Editing a minibinder against a Streptomyces DNA-binding protein

The target was a terminase gpP N-terminus-related DNA-binding protein from Streptomyces.

Target sequence: MDAHALRRQGWTIPAIARHLGWDRKTIRAYLNGEARRFRQLRGHLSYLKLNDAAAALNRVLDQARTERMPLTAALERLLEIEVEATEARKLAARERVACLPEP

Starting binder sequence: SEEERRRALRAFFQILMELGFGLSPPEARERLRRMPEETKRRLREALEEFEEALRAGDRTAMLRALARVLRIIREAEQ

Predicted complex (target, then binder):
Amino acid sequence: MDAHALRRQGWTIPAIARHLGWDRKTIRAYLNGEARRFRQLRGHLSYLKLNDAAAALNRVLDQARTERMPLTAALERLLEIEVEATEARKLAARERVACLPEP
Amino acid sequence: SEEERRRALRAFFQILMELGFGLSPPEARERLRRMPEETKRRLREALEEFEEALRAGDRTAMLRALARVLRIIREAEQ
């Protein structure tokens, strides 16, 4: 079981380090690589104007921790949220035009 | 520009793959190399769908293809 899996299970950094036989600085550096990649992910989401996914990122990750979802399932759900929001916006725009009585 | 947007989507895909494997890029390549051929075939097909959607400019199809890639990785790790 690797450090990311243990962290997702709620283990503290000192506990992970003790369990794996690594020092705490090594564990922090390893886990910080993931944090950097999530910051990069958020940046890409914003740049690409995937704003619903960007807004949902923390919530989806929190849900994954609570439900013990694999990270791949959480990221898959994140992408689905953006697709669903896009389709909802297309539908709403079509309905707004069809419902003309507003000046 | 549209070319810049496509390049950004490819970079986004790379980050998703790195996160999906939960490993550094070298470790992710090693795990991918060890996957069953059927899993590699499914990944190739999903990546082809991504490239087709990218050429067509179909953002929704691109995102759905990426979601399928993540699902294939998750199932292969079970």

All structures and effects on binding described here were computed by a model that judged the interface, and none was measured.

The first mutant had phenylalanine in place of Leu70, which lay in binder helix 4 against the target's Leu75 and Glu76. The edit was predicted to be very harmful, and the starting design remained the reference. No reliable bound structure emerged, but a rigid aromatic ring may have been a poor match for a space that suited leucine.

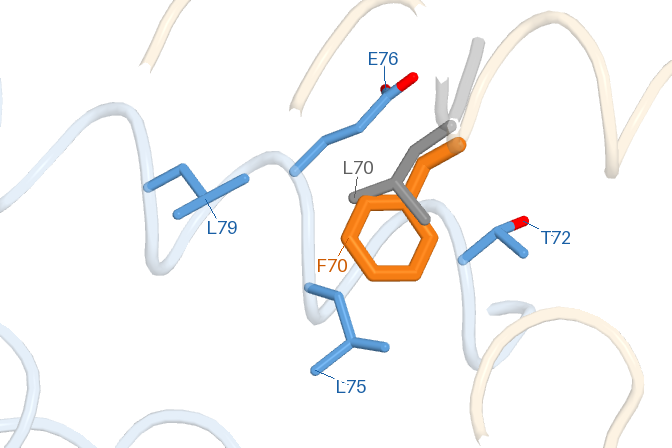
Phenylalanine (orange) in place of binder Leu70 (gray), with target Thr72, Leu75, Glu76 and Leu79 (blue). These views use one predicted model apiece and draw its polar contacts as dashes; the text counts only contacts that most of the models share.

Next came proline in place of Leu19, a helix 1 residue nestled among the target's Arg37, Phe38, Leu41 and Leu71. By the model, this mutant was far less likely to bind. Its position on the target was uncertain. Proline lacks a backbone amide hydrogen, so it probably disturbed the helix as well as removing a hydrophobic anchor.

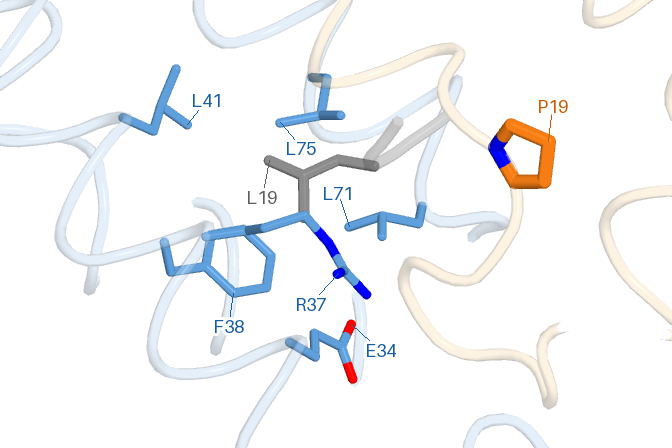
Proline in place of binder Leu19, overlaid on the reference pose near target Arg37, Phe38, Leu41 and Leu71.

Aspartate was tried in place of Leu63, which reached from helix 4 to the target's Leu50, Glu82 and Val83. This was predicted to be strongly harmful, and no dependable complex resulted. A carboxylate would presumably have been costly to bury beside hydrophobic side chains and a negatively charged glutamate.

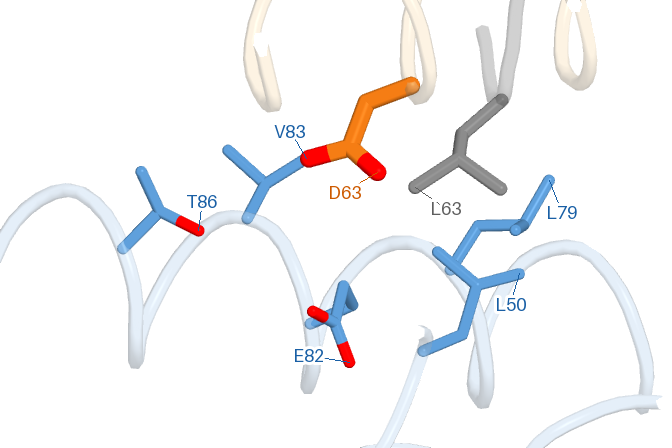
Aspartate in place of binder Leu63, with target Leu50, Glu82 and Val83.

Another mutant put valine in place of the same Leu63, opposite target Leu50, Glu82 and Val83. The model rated it much less likely to bind and could not place it securely. Hydrophobicity alone was apparently insufficient: valine has a shorter reach than leucine, and its branch next to the backbone suits a helix less well.

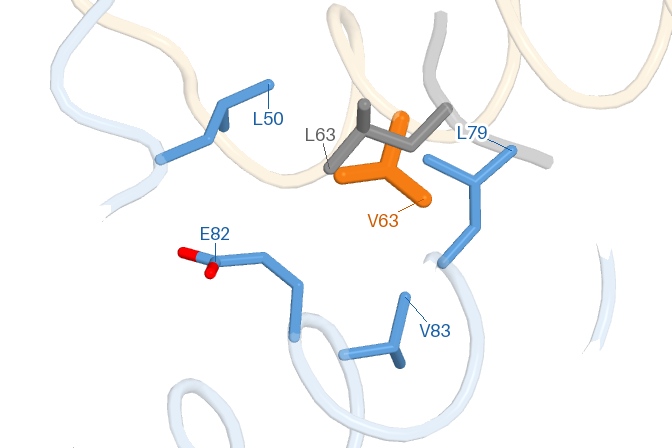
Valine in place of binder Leu63, with target Leu50, Leu79, Glu82 and Val83.

The next mutant combined aspartate in place of Glu4, glycine in place of Glu18, glutamate in place of Leu23 and asparagine in place of Leu66. The original residues only grazed the target: Glu4 at Tyr47, Glu18 at Arg37, the loop residue Leu23 at Tyr30 and Arg37, and Leu66 at Leu79. Together the edits were predicted to be very harmful, leaving no trustworthy pose. Adding a helical glycine and removing leucines may have loosened the binder's fold, although no single edit could be blamed.

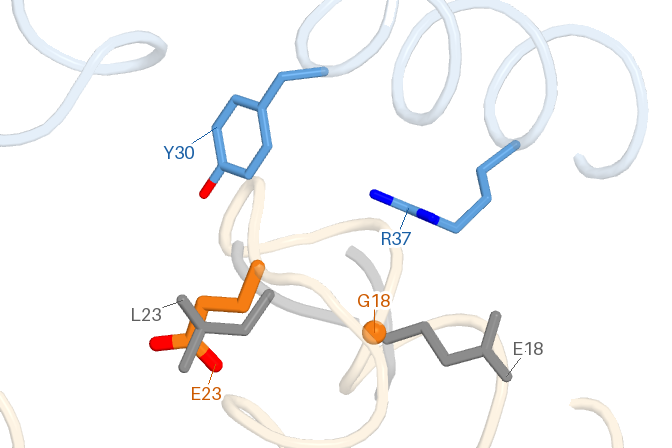
Glutamate in place of binder Leu23 and glycine in place of Glu18, overlaid on the reference pose near target Tyr30 and Arg37.

Glutamate in place of Arg5, tyrosine in place of Ala11, leucine in place of Ile15 and tryptophan in place of Leu70 came together. Arg5 had brushed target Tyr47 and Leu48, and Ala11 target His44, while Ile15 rested on target Gln40 and Leu41, and Leu70 on target Leu75 and Glu76. Binding was far less likely, by the model, and the arrangement of the chains was unresolved. The aromatic ring at position 70 echoed the earlier phenylalanine, but the other edits could have contributed.

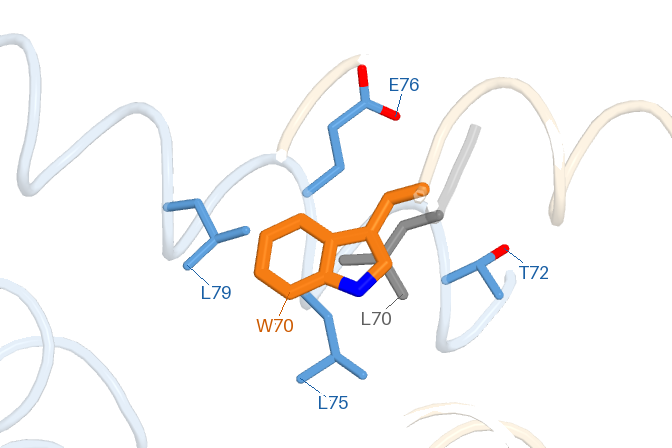
Tryptophan in place of binder Leu70, overlaid on the reference pose near target Leu75 and Glu76.

A further mutant carried isoleucine in place of Glu4, tyrosine in place of Leu16, methionine in place of Thr60 and tyrosine in place of Leu63. Glu4 had skimmed target Tyr47, Leu16 had met target Leu75 and Leu79, and Thr60 and Leu63 had shared target Val83, with Leu63 also reaching Leu50 and Glu82. The combination was predicted to be harmful. It gave no reliable structure, though bulky, hydroxyl-tipped rings may have fitted poorly on this leucine-rich surface.

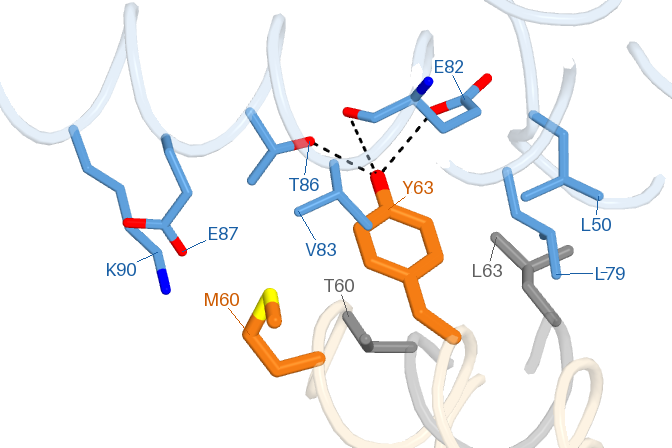
Tyrosine in place of binder Leu63 and methionine in place of Thr60, with target Leu50, Glu82, Val83 and Thr86.

Tyrosine was then put in place of Glu18, a helix 1 residue in only glancing contact with target Arg37. The model judged this mutant far less likely to bind and found no convincing placement for it. So light a contact did not explain the result, although lost attraction between glutamate and arginine was one possibility.

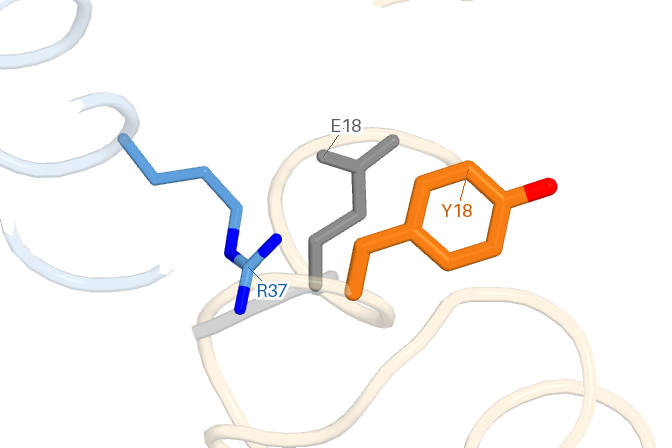
Tyrosine in place of binder Glu18, overlaid on the reference pose near target Arg37.

The following mutant had glutamine in place of Ala11, aspartate in place of Phe12, tryptophan in place of Leu63 and histidine in place of Arg74. Phe12 had sat among target Leu41, His44, Leu45, Leu48, Leu50 and Leu79, with Ala11 just reaching His44. Leu63 had covered target Leu50, Glu82 and Val83, and Arg74 target Thr72 and Ala73. The set was predicted to be severely harmful, and its contacts could not be established. Placing a charge in the hydrophobic surroundings of position 12 was a plausible cause, but was not tested alone.

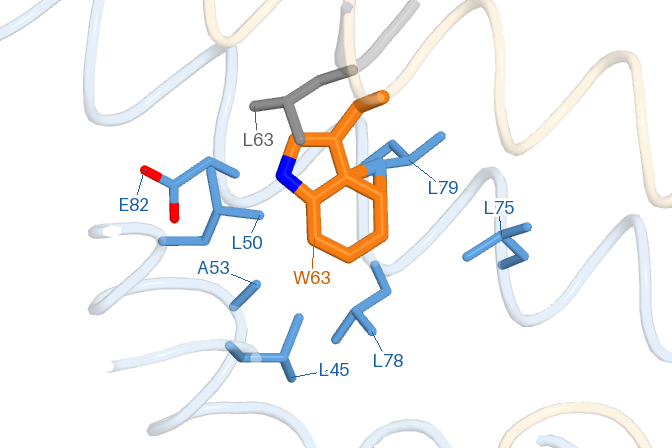
Tryptophan in place of binder Leu63, with target Leu45, Leu50, Leu79 and Glu82.

Valine was tried in place of Thr60, which touched target Val83 from helix 4. The edit was predicted to be harmless, with no clear benefit, and was not kept. Valine lay against target Thr86 instead. Since threonine and valine have similar shapes, the hydroxyl probably contributed little here.

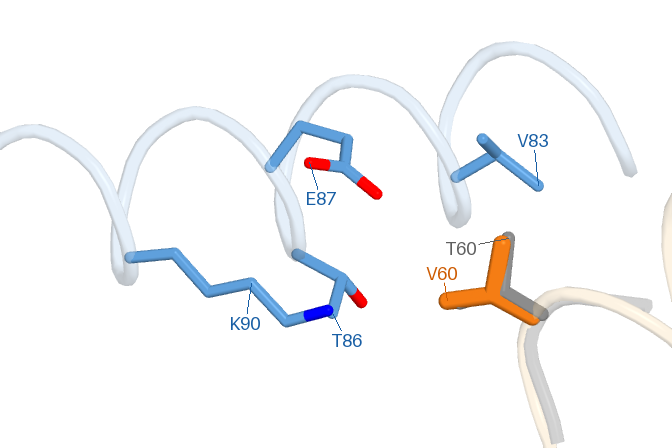
Valine in place of binder Thr60, with target Val83 and Thr86.

Another combination introduced aspartate in place of both Ala8 and Glu18, valine in place of Leu66 and leucine in place of Arg74. Ala8 had lain against target Tyr47 and Leu48, and Arg74 against target Thr72 and Ala73. Glu18 and Leu66 had scarcely reached target Arg37 and Leu79, respectively. This mutant was much less likely to bind, by the model, and had no well-defined pose. Aspartate and valine are relatively poor helix formers, which may have mattered, but the effects could not be separated.

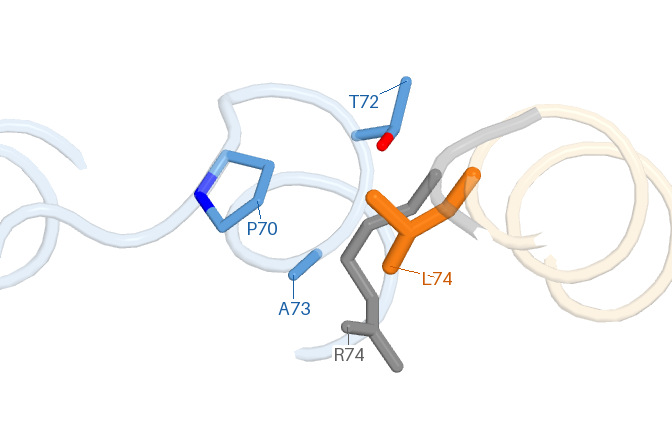
Leucine in place of binder Arg74, with target Pro70, Thr72 and Ala73.

Threonine was tried in place of Ile15, which rested on target Gln40 and Leu41 from helix 1. The edit was predicted to be very helpful, and this mutant became the reference. Thr15 kept the contact with target Leu41 and both touched and hydrogen-bonded to target His44, while the backbone of binder Ala11 gained a hydrogen bond to the same histidine. Threonine probably suited this spot because it offered a methyl group for packing and a hydroxyl for the polar ring.

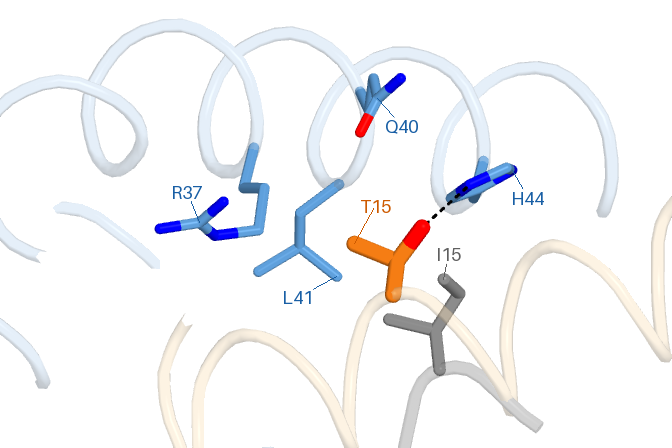
Threonine in place of binder Ile15, with target Gln40, Leu41 and His44.

With Thr15 retained, valine went in place of Leu70, the neighbor of target Leu75 and Glu76. By the model, binding became far less likely, and the edit was dropped. Valine touched the same residues and binder Arg74 gained contact with target Thr72, but binder Leu16 lost target Leu79. Given the earlier aromatic replacements, position 70 seemed to need leucine's particular size and shape.

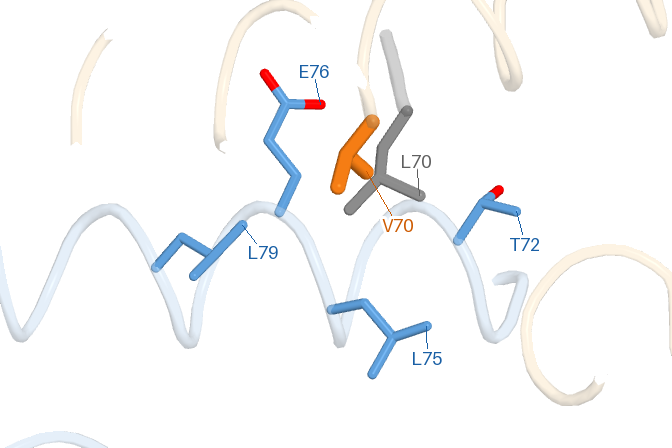
Valine in place of binder Leu70, with target Thr72, Leu75, Glu76 and Leu79.

The next mutant had lysine in place of Glu4, glycine in place of both Glu27 and Ala67, and threonine in place of Arg71. Ala67 had pressed against target Leu79, Glu4 and Arg71 had lightly touched target Tyr47 and Glu76, respectively, and Glu27 had no lasting partner. These edits were predicted to be very harmful. Gly67 only grazed Leu79, and the other new residues made no consistent contact. Binder Arg59 and Leu66 picked up target Thr86 and Leu79, but binder Ala11 lost its hydrogen bond and Phe12 parted from target Leu50 and Leu79. The glycines may have weakened their helices and shifted the interface.

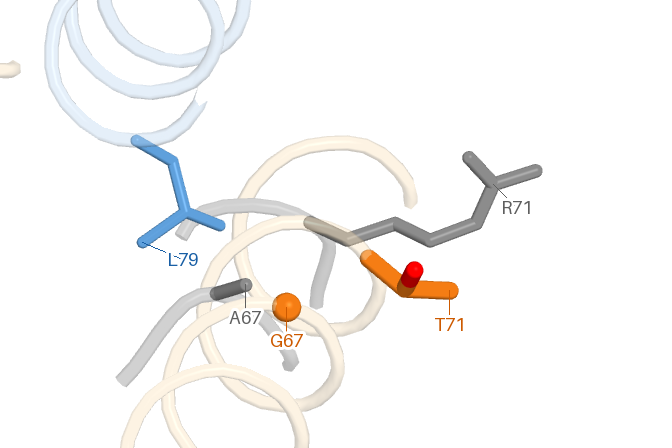
Glycine in place of binder Ala67 and threonine in place of Arg71, near target Leu79, with the reference overlaid on the new pose.

Tyrosine was then put in place of Glu27, in helix 2, where the glutamate had made no persistent contact with the target. The model found this mutant about as likely to bind as the reference, which stayed unchanged. Tyr27 lay against target Trp22 and Thr26 and hydrogen-bonded to the latter, while binder Glu30 also met Trp22. These added contacts, away from the main interface, apparently brought little net benefit.

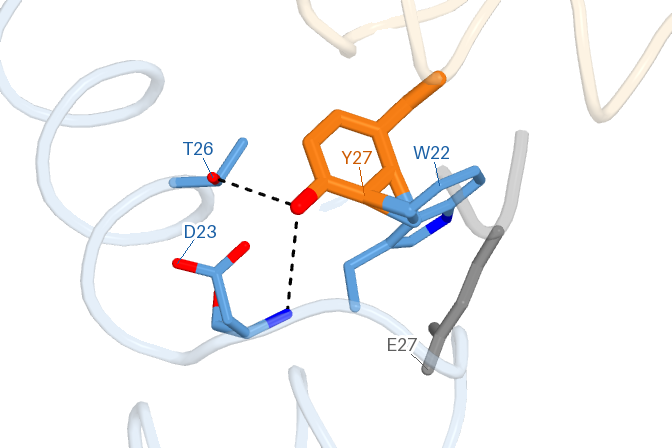
Tyrosine in place of binder Glu27, near target Trp22 and Thr26, with the reference overlaid on the new pose.

Tryptophan was tried in place of Leu19, amid target Arg37, Phe38, Leu41 and Leu71. It was predicted to be harmful and was not carried forward. The ring kept Arg37, Phe38 and Leu71 and reached target Glu34, Leu61 and Leu75, but lost Leu41. Its wider reach probably did not make up for the closer fit of leucine.

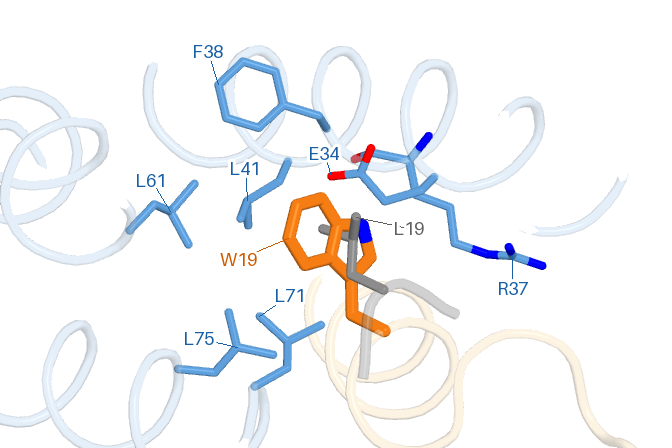
Tryptophan in place of binder Leu19, with target Glu34, Arg37, Phe38, Leu41 and Leu71.

Tryptophan was also tried in place of Leu9, a helix 1 residue touching target Leu48. This mutant was more likely to bind, by the model, and became the reference. Trp9 retained Leu48 and extended to target Leu50, suggesting that there was room here for a broad ring to cover more hydrophobic surface.

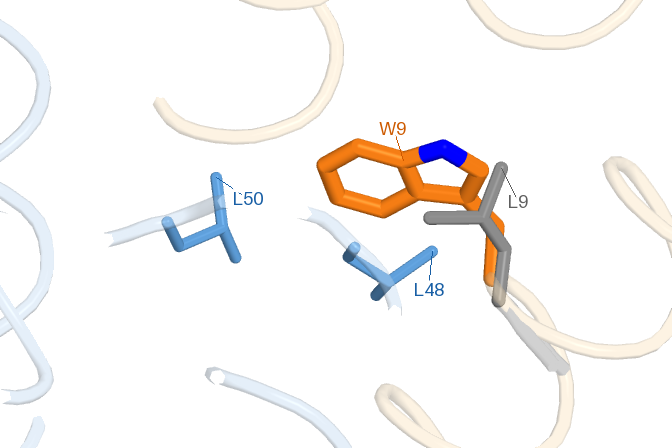
Tryptophan in place of binder Leu9, with target Leu48 and Leu50.

The reference, now carrying Trp9 and Thr15, received glycine in place of both Ala8 and Ala61, leucine in place of Phe12 and alanine in place of Gly20. Ala8 had rested on target Tyr47, and Phe12 on target Leu41, His44, Leu45, Leu48, Leu50 and Leu79. Gly20 had skimmed target Thr72 and Leu75, and Ala61 had no regular contact. The combination was predicted to be helpful and was kept. Leu12 met only target His44 and Leu48, Gly8 brushed target Tyr47 and Leu48, Ala20 brushed target Thr72, and Gly61 remained unengaged. Binder Arg71 lost its salt bridge to target Glu76. These sparser contacts did not explain the gain, and no single edit could be credited.

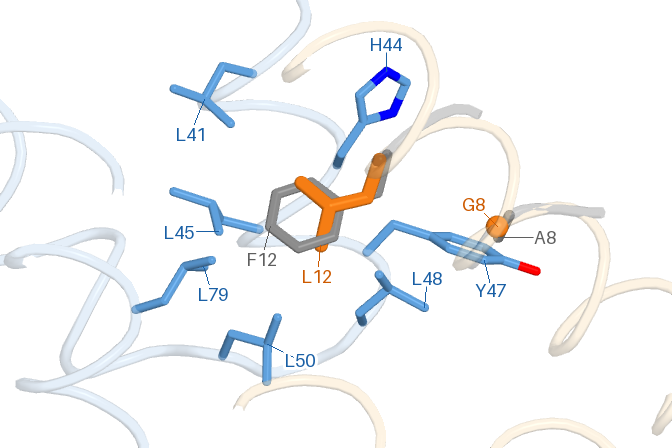
Leucine in place of binder Phe12 and glycine in place of Ala8, with target His44, Tyr47, Leu48 and Leu50.

That mutant was the best design overall, with a confidently modelled interface, and was predicted to be far more likely to bind than the start. It carried Gly8, Trp9, Leu12, Thr15, Ala20 and Gly61.

Final binder sequence: SEEERRRGWRALFQTLMELAFGLSPPEARERLRRMPEETKRRLREALEEFEEALRAGDRTGMLRALARVLRIIREAEQ

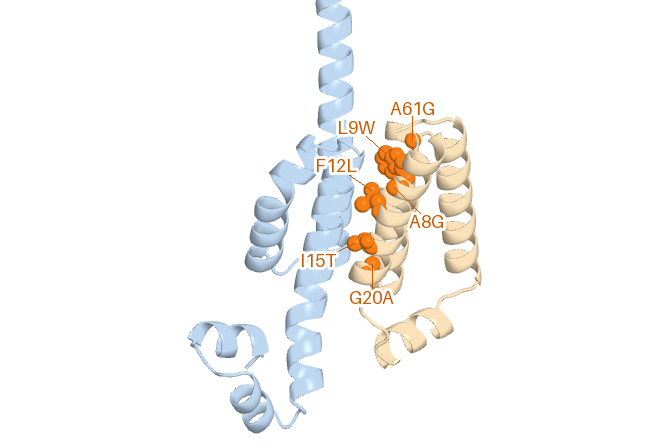
The final complex, with the target pale blue, the binder pale orange and side chains that differ from the start as orange spheres.

The predictions favored a largely hydrophobic face on binder helices 1 and 4, with well-placed polar groups. On helix 1, they favored threonine at 15 to hydrogen-bond with target His44, tryptophan at 9 over target Leu48 and Leu50, and leucine at 19 beside target Phe38 and Leu41. Leucines at 12 and 16 completed that surface. On helix 4, they favored leucine at 63 against target Leu50 and Val83 and at 70 against target Leu75, with Ala67 resting on target Leu79. Around this core, binder Arg64 and Arg74 formed modelled salt bridges to target Glu87 and Glu76, and binder Arg59 hydrogen-bonded to the target backbone at Leu48 and Lys49.

The single edits to avoid, by the model, were proline or tryptophan at 19, aspartate or valine at 63, phenylalanine or valine at 70, and tyrosine at 18. Positions 27 and 60 each tolerated the replacement tried alone. Across this interface, the fit of a side chain appeared to matter more than how much of the target it touched.